An antibody Fv against a Bacillota mRNA interferase

A glutamate on an acidic helix sat in the middle of this site, its carboxylate turned toward the antibody's third heavy-chain loop. The helix belonged to our target, an mRNA interferase from Bacillota. Every structure and binding effect described here was computed, and none was measured.

The target sequence: MVNKWEIYFCNLNPTQGSEQQGKRPVLVISNDAVNHVLPVSTVLPLSSVKAGHKVYPTEVFLSSKTSGLPKDSVAMCQQIRTLSHDRFENLVSTLQDVDLQDEIKEALRQYLEL

The starting Fv: VH: QVQLQESGPGLVKPSETLSLTCTVSGFSMEDSTLHWVRQAPGKGLEWLGVIFYDEEIHYNTPFTSRLTISVDTSKNQFSLKLSSVTAADTAVYYCARLGRYGTSHWGQGTLVTVSS VL: EIVLTQSPDFQSVTPKEKVTITCRASQSIDKYLHWYQQKPDQSPKLLIKHASRLQSGIPSRFSGSGSGTDFTLTINSLEAEDAATYYCQQSYSYPVTFGQGTKLEIK

This is the structural model for those sequences.
Amino acid sequence: MVNKWEIYFCNLNPTQGSEQQGKRPVLVISNDAVNHVLPVSTVLPLSSVKAGHKVYPTEVFLSSKTSGLPKDSVAMCQQIRTLSHDRFENLVSTLQDVDLQDEIKEALRQYLEL
Amino acid sequence: QVQLQESGPGLVKPSETLSLTCTVSGFSMEDSTLHWVRQAPGKGLEWLGVIFYDEEIHYNTPFTSRLTISVDTSKNQFSLKLSSVTAADTAVYYCARLGRYGTSHWGQGTLVTVSS
Amino acid sequence: EIVLTQSPDFQSVTPKEKVTITCRASQSIDKYLHWYQQKPDQSPKLLIKHASRLQSGIPSRFSGSGSGTDFTLTINSLEAEDAATYYCQQSYSYPVTFGQGTKLEIK
């Protein structure tokens, strides 16, 4: 059962063009009422970053400690996707930091002009 | 519950170094941008600088020669040193966790007086 | 460096009145503008984030608007507890900057 703020590995292929591709960690951002009823969930792909990386306005930084991933990452609002639950592999962690949750929501509102 | 608490001497002599520590809890310092901000009595808020998750530091330009910001993640501590202080450095000093989209948590502030 | 200029610097107001405080940025900062309230001997308290988003726990009489260079904080029906100094802050670029403050007093 997929829940909001959970981090999973997902296979994002097939993709086209500049879409984020490959097997990657994703952050679930769809609400649980939808997650538990529909066979799909909406996610932000996570991409690893190095020290000194400039975080774009459409991205939110997550440390490896918070994400449970080997490396520091950014959640990419500009790569928002809806994925079938069949693509979801192992649960990595749950993002529990309320301040980071709020920053992600506001980044999405800015990106989508909501 | 997110908490930040400033500590350090309340009185510092002119020309000496002001040294403050911010102790944090309820969040990971590694995924935070942590800021020092000060406020002289009766005046506005003045941003001093920030340290990033990867220990990259940005200082406000007037302070680049006097200010050192550091972090000790093993102790949950975020520190400030301001050298060669004068009476103009008398202020309440705040540590804060500030987000790009406006989320924020502030310490209660600590008054530092620079006086002989 | 982005300069934030608030107006007015000071206002004496009657309870129940509508109060408007403005913040003008020296260049476009999109919506990366936040509003704080500060009472004597207290740390700043977040009211409005990202130009218009009311912070959880803040009364609905507070609202924010604007984008680009011109921003407004509105208090629709002033209460006595709203006597304080108000600051805008931008997070668009470093250095972080604050407006000079607007002090509201109750008549």

Numbering ran sequentially along each chain, with no antibody scheme, and binder residues carry the label VH or VL. That glutamate was target Glu103, with Asp97, Asp99, Asp102 and Glu106 nearby. The site also took in target Gln110 further along the helix, and a stretch running through Pro57, Phe61, Ser63 and Thr66. At each step a script made one change to the parent sequence, meaning the best design so far.

The first step was VH Y53D, in CDR-H2, where the tyrosine lay against target Phe61. The computed interface was worse than that of the parent sequence, and the change was dropped. The variant could not be placed reliably, but a short, charged aspartate was presumably a poor partner for a phenyl ring.

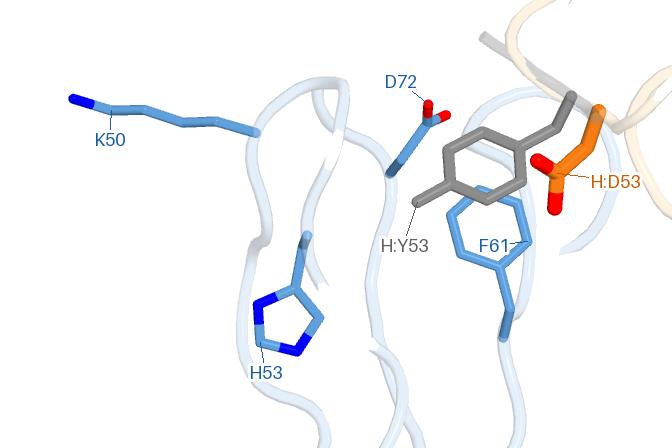
VH Y53D near target Phe61, with the old side chain in gray, the new one in orange and target residues in blue. In every panel, a dashed line is a polar contact in that particular model; a bond that most other predictions lack is treated as absent in the text.

Next came VH G102L, in CDR-H3, where the glycine just grazed target Glu103. This form was predicted to grip the target far less tightly, so glycine stayed. No dependable model of the complex emerged. Leucine may have needed room that the helix did not leave, or disfavored a backbone shape open to glycine.

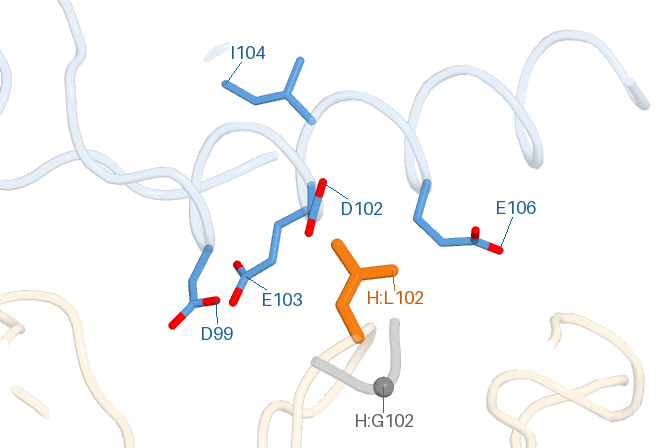
VH G102L beside target Asp99, Asp102, Glu103 and Glu106.

With VH Y53V we returned to the tyrosine resting on target Phe61. The binder bearing valine was expected to engage the target less tightly than the parent sequence, and was set aside. Its placement was uncertain. Since both aspartate and valine fell short, I would infer that the ring's reach or flat face mattered, beyond simple hydrophobicity.

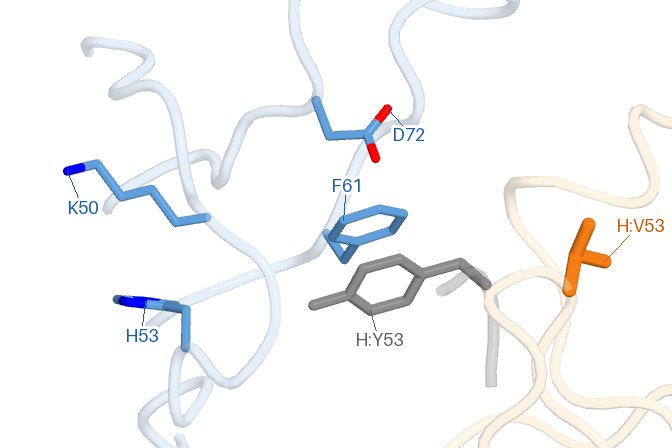
VH Y53V with target Lys50, His53, Phe61 and Asp72.

VH H105N replaced a CDR-H3 histidine that hydrogen-bonded to target Asp99. The change hurt predicted binding and was not kept. There was no trustworthy structure to inspect. Asparagine can also donate a hydrogen bond, but perhaps it could not reach the carboxylate at a suitable angle.

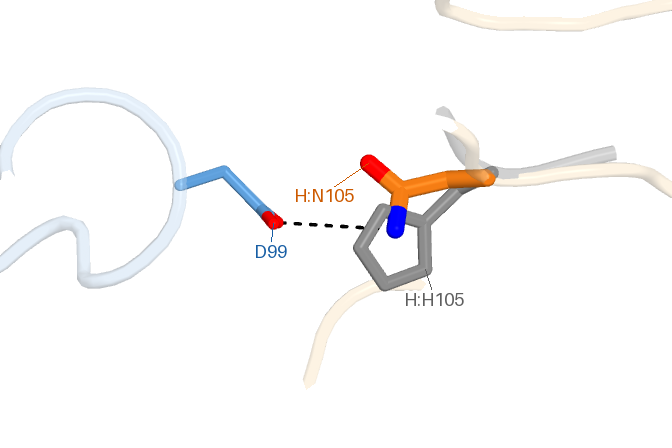
VH H105N next to target Asp99.

In CDR-H1, VH D31V replaced an aspartate that hydrogen-bonded to target Ser63 and Thr66, pressed against Ser63 and Leu100, and sat near the like charge of Asp97. The modelled interface was far worse than that of the parent sequence, which stood. Valine's contacts could not be established, but its side chain makes no hydrogen bonds, and that loss probably outweighed any relief from repulsion.

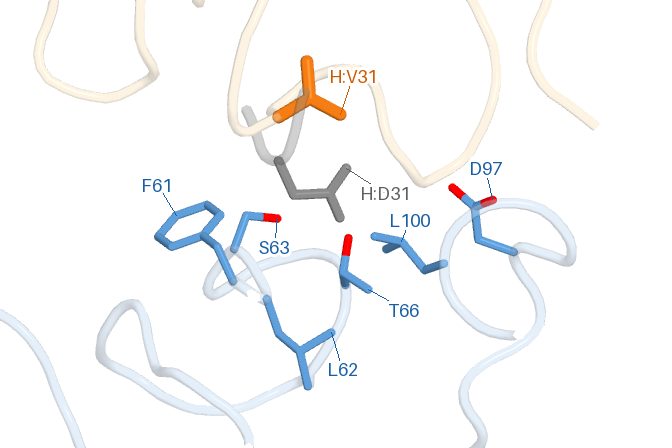
VH D31V among target Ser63, Thr66, Asp97 and Leu100.

Then came VH Y101R, in CDR-H3. The tyrosine lay along target Glu103, Glu106, Ala107 and Gln110, hydrogen-bonded to the backbone of Pro57, and used its own backbone to bond to Glu103. The arginine form was predicted to hold the target far less tightly and was discarded. It had no reliable binding position. Despite the nearby acids, a long, charged side chain may have fitted poorly between target Pro57 and Ala107.

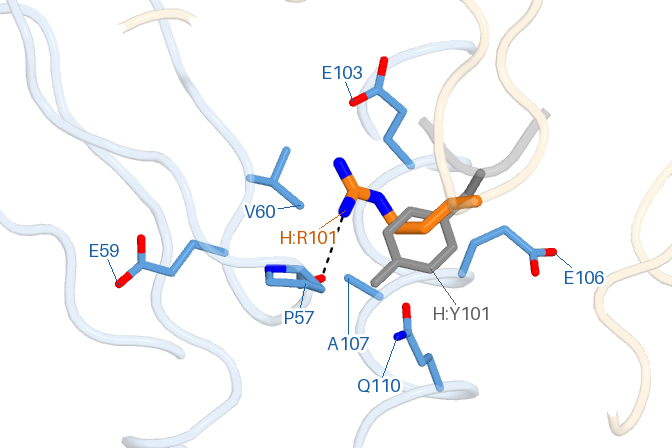
VH Y101R with target Pro57, Glu103, Glu106, Ala107 and Gln110.

VH D31E revisited the aspartate bonded to target Ser63 and Thr66, keeping the charge and adding one methylene. This binder was computed to engage the target far less tightly than the parent sequence, so aspartate remained. The new contacts were unresolved. Taken with valine, the result suggested that those target hydroxyls needed an acceptor held at just the aspartate's distance.

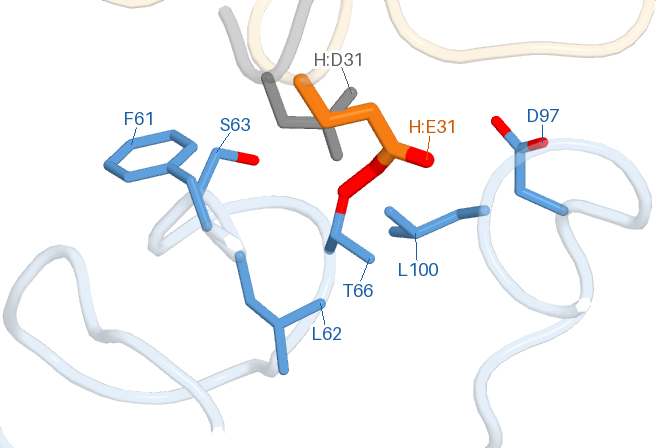
VH D31E near target Ser63, Thr66, Asp97 and Leu100.

At the base of CDR-H3, VH R97Q replaced an arginine that formed salt bridges with target Asp97 and Asp99 and leaned on the latter. The change greatly hurt predicted binding and was dropped. No convincing complex formed in the model. Glutamine is shorter and neutral, and likely left both acids without their countercharge.

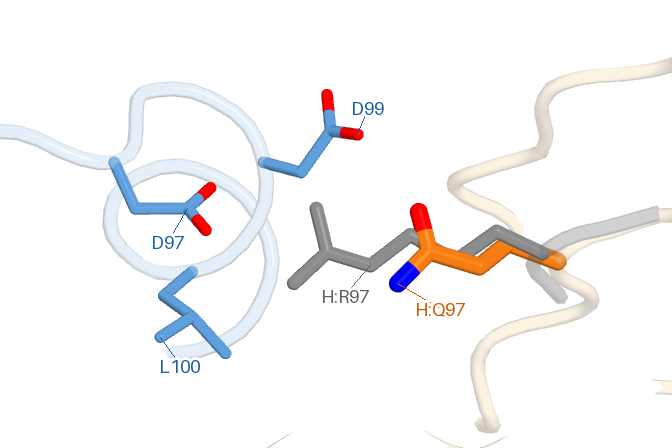
VH R97Q, overlaid on the parent's pose, with target Asp97, Asp99 and Leu100.

VH F52I changed a CDR-H2 phenylalanine that had no consistent contact with the target. The computed interface was better than that of the parent sequence, and the change was carried forward. Isoleucine made no lasting contact either. However, VH Glu55 now touched target Ala51 and hydrogen-bonded to the backbone of Gly52, while VH Arg100 bonded to the backbone of target Val55. The effect was probably indirect, through the way the neighboring loops settled.

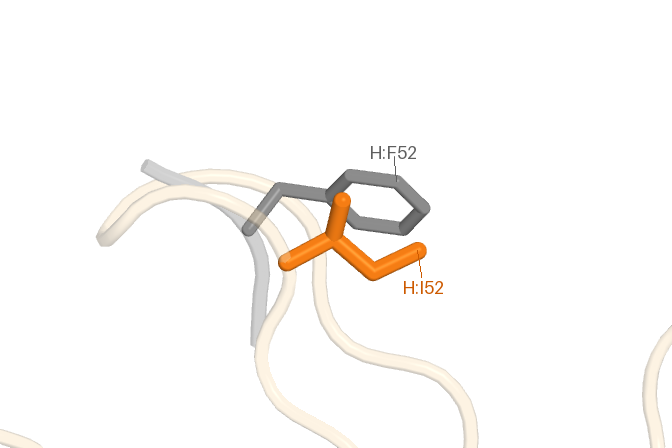
VH F52I, with no target residue close enough to be drawn.

On that new parent sequence, VH R97Y replaced the arginine bridging target Asp97 and Asp99. The tyrosine form was predicted to grip far less tightly, and arginine stayed. The variant could not be positioned with confidence. Neither a polar amide nor a large aromatic had substituted, which pointed to positive charge as the likely requirement.

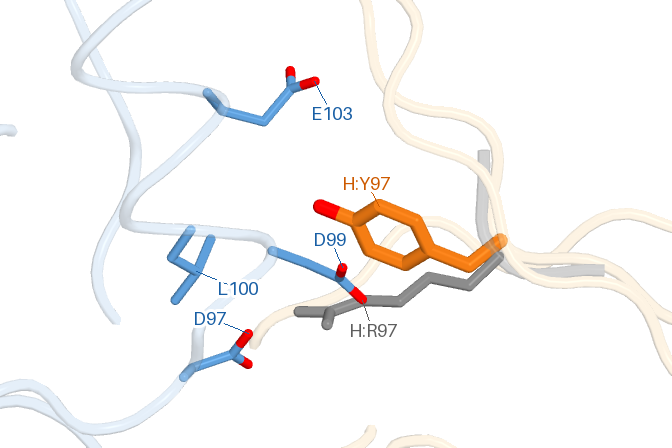
VH R97Y, overlaid on the parent's pose, near target Asp97, Asp99 and Glu103.

VH Y101A removed the ring that lay along the target helix and bonded to Pro57. The binder bearing alanine was expected to engage about as tightly as the parent sequence, which was retained. Alanine kept the backbone bond to target Glu103 and touched Asp102, Glu103 and Glu106. VH Arg100 lost its bond to target Val55, and VH Thr103 its bonds to Glu103. Meanwhile VL Tyr32 bonded to target Gln110, and VL His50 settled against Glu106. The ring was apparently dispensable, perhaps because these gains offset the losses.

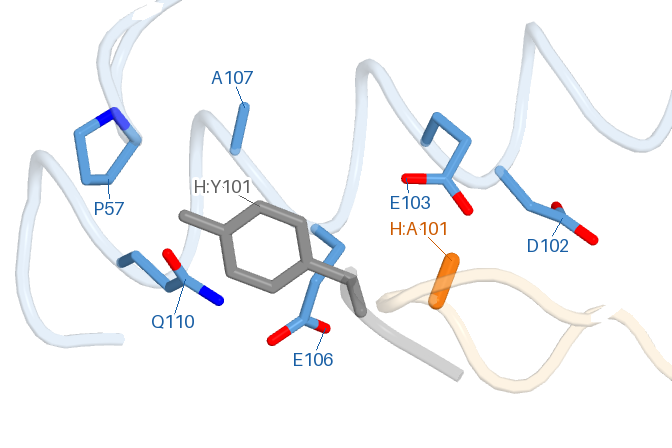
VH Y101A with target Pro57, Asp102, Glu103 and Glu106.

VH G99D altered another CDR-H3 glycine that only brushed target Glu103. The change was computed to hurt binding severely and was left behind. Without a dependable structure I can only infer the cause: aspartate may have crowded the loop while bringing one negative charge up against another.

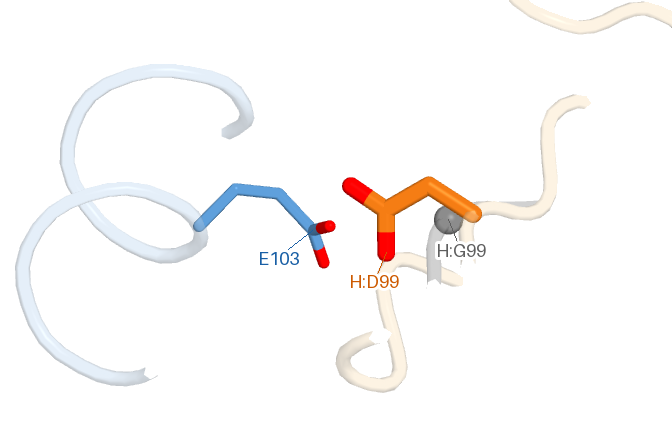
VH G99D, overlaid on the parent's pose, beside target Glu103.

VH Y101N put a small amide in place of the tyrosine spanning target Pro57 and the helix. The modelled interface was about equal to that of the parent sequence, so tyrosine stayed. Asparagine retained the backbone bond to target Glu103 and rested on Glu103 and Glu106. VL His50 gained contact with target Gln110, while VH Arg100 lost its backbone bond to Glu103. With two small residues tolerated, arginine's penalty more likely came from what it introduced than from the missing ring.

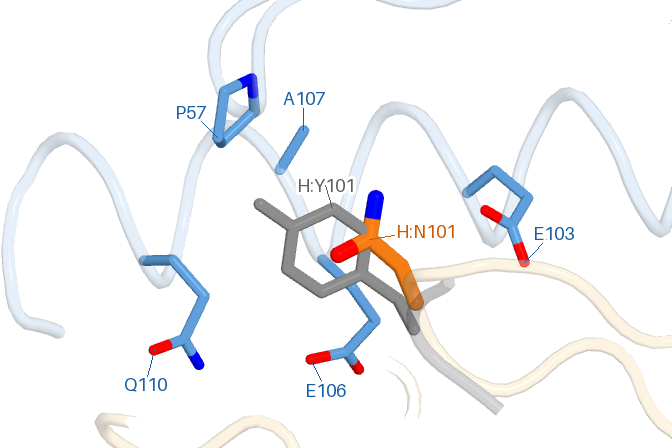
VH Y101N near target Pro57, Glu103, Glu106 and Gln110.

In CDR-L1, VL Y32F took the hydroxyl from a tyrosine in glancing contact with target Pro57 and Gln110. This form was predicted to grip the target far more tightly and became the parent sequence. Phenylalanine touched the same residues just as lightly, but VL His50 gained a hydrogen bond to target Glu106 and closed against Glu106 and Gln110. Removing the hydroxyl may have let that histidine settle, though the contacts did not fully explain so large an effect.

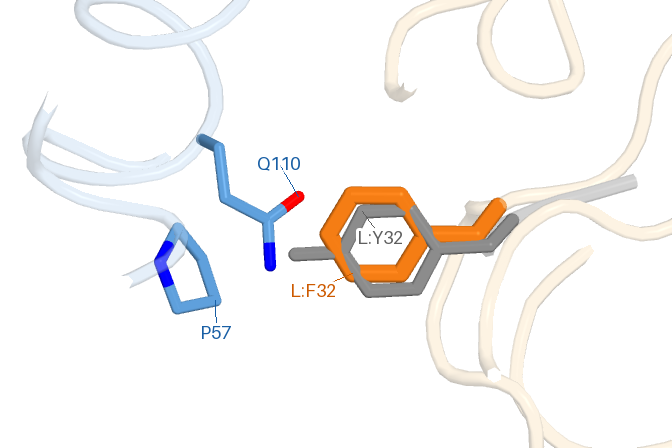
VL Y32F with target Pro57 and Gln110.

VH S28T added a methyl group to a CDR-H1 serine that skimmed target Ser63, Lys65 and Thr66. The binder bearing threonine was computed to engage more tightly than the parent sequence, and the change was kept. Threonine lay against target Lys65 and hydrogen-bonded to Thr66. Its branch plausibly supplied packing surface while orienting the hydroxyl.

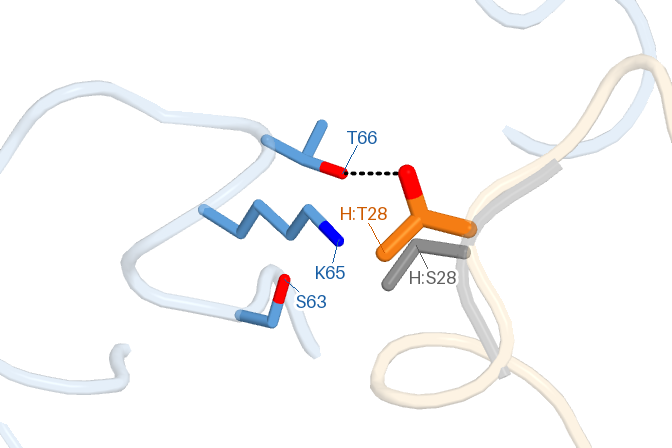
VH S28T beside target Ser63, Lys65 and Thr66.

VL F32S replaced the phenylalanine that lightly met target Pro57 and Gln110. The change greatly hurt predicted binding and was dropped. Serine had no persistent target contact. The hydrogen bonds from VL Asp30 to target Gln110 and from VL His50 to target Glu106 disappeared, as did the salt bridge from VL Lys49 to target Asp102. The ring seemed to support its neighbors, and to do so best without a hydroxyl.

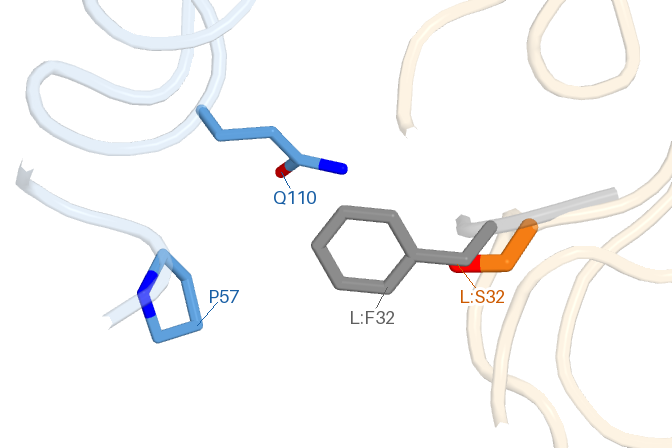
VL F32S with target Pro57 and Gln110.

The best design overall carried VH F52I, VH S28T and VL Y32F. Its predicted binding was far better than that of the starting Fv, and its interface was modelled with confidence.

Its sequence: VH: QVQLQESGPGLVKPSETLSLTCTVSGFTMEDSTLHWVRQAPGKGLEWLGVIIYDEEIHYNTPFTSRLTISVDTSKNQFSLKLSSVTAADTAVYYCARLGRYGTSHWGQGTLVTVSS VL: EIVLTQSPDFQSVTPKEKVTITCRASQSIDKFLHWYQQKPDQSPKLLIKHASRLQSGIPSRFSGSGSGTDFTLTINSLEAEDAATYYCQQSYSYPVTFGQGTKLEIK

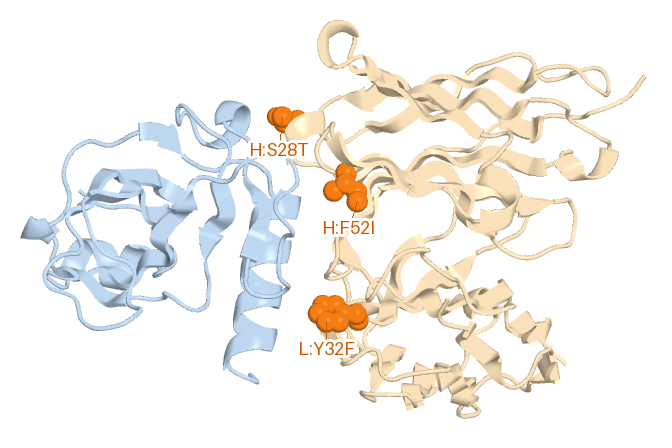
The whole final complex, with the target in pale blue, the binder in pale orange and the side chains from VH S28T, VH F52I and VL Y32F as orange spheres.

So what did this target want? The predictions favored a CDR-H3 that offered backbone hydrogen bonds to target Glu103 and kept VH Gly99 and Gly102. Around it they favored partners for the other acids, notably VH Arg97 for target Asp97 and Asp99, and VH His105 for Asp99. VL Lys49, His50 and Arg53 also met the helix, though they were never varied. Across the site, the preference was for a short acid at VH 31, threonine at VH 28 and an aromatic ring at VH 53 against target Phe61. VH Ile52 and VL Phe32 were favored too, probably as hydrophobic support for neighbors that made the contacts.

The predictions argued against bulk or negative charge at those glycines, neutral residues at VH 97, asparagine at VH 105, a longer or nonpolar side chain at VH 31, and loss of the ring at VH 53 or VL 32. At VH 101 they accepted tyrosine, alanine or asparagine, but strongly disfavored arginine, even against so acidic a helix.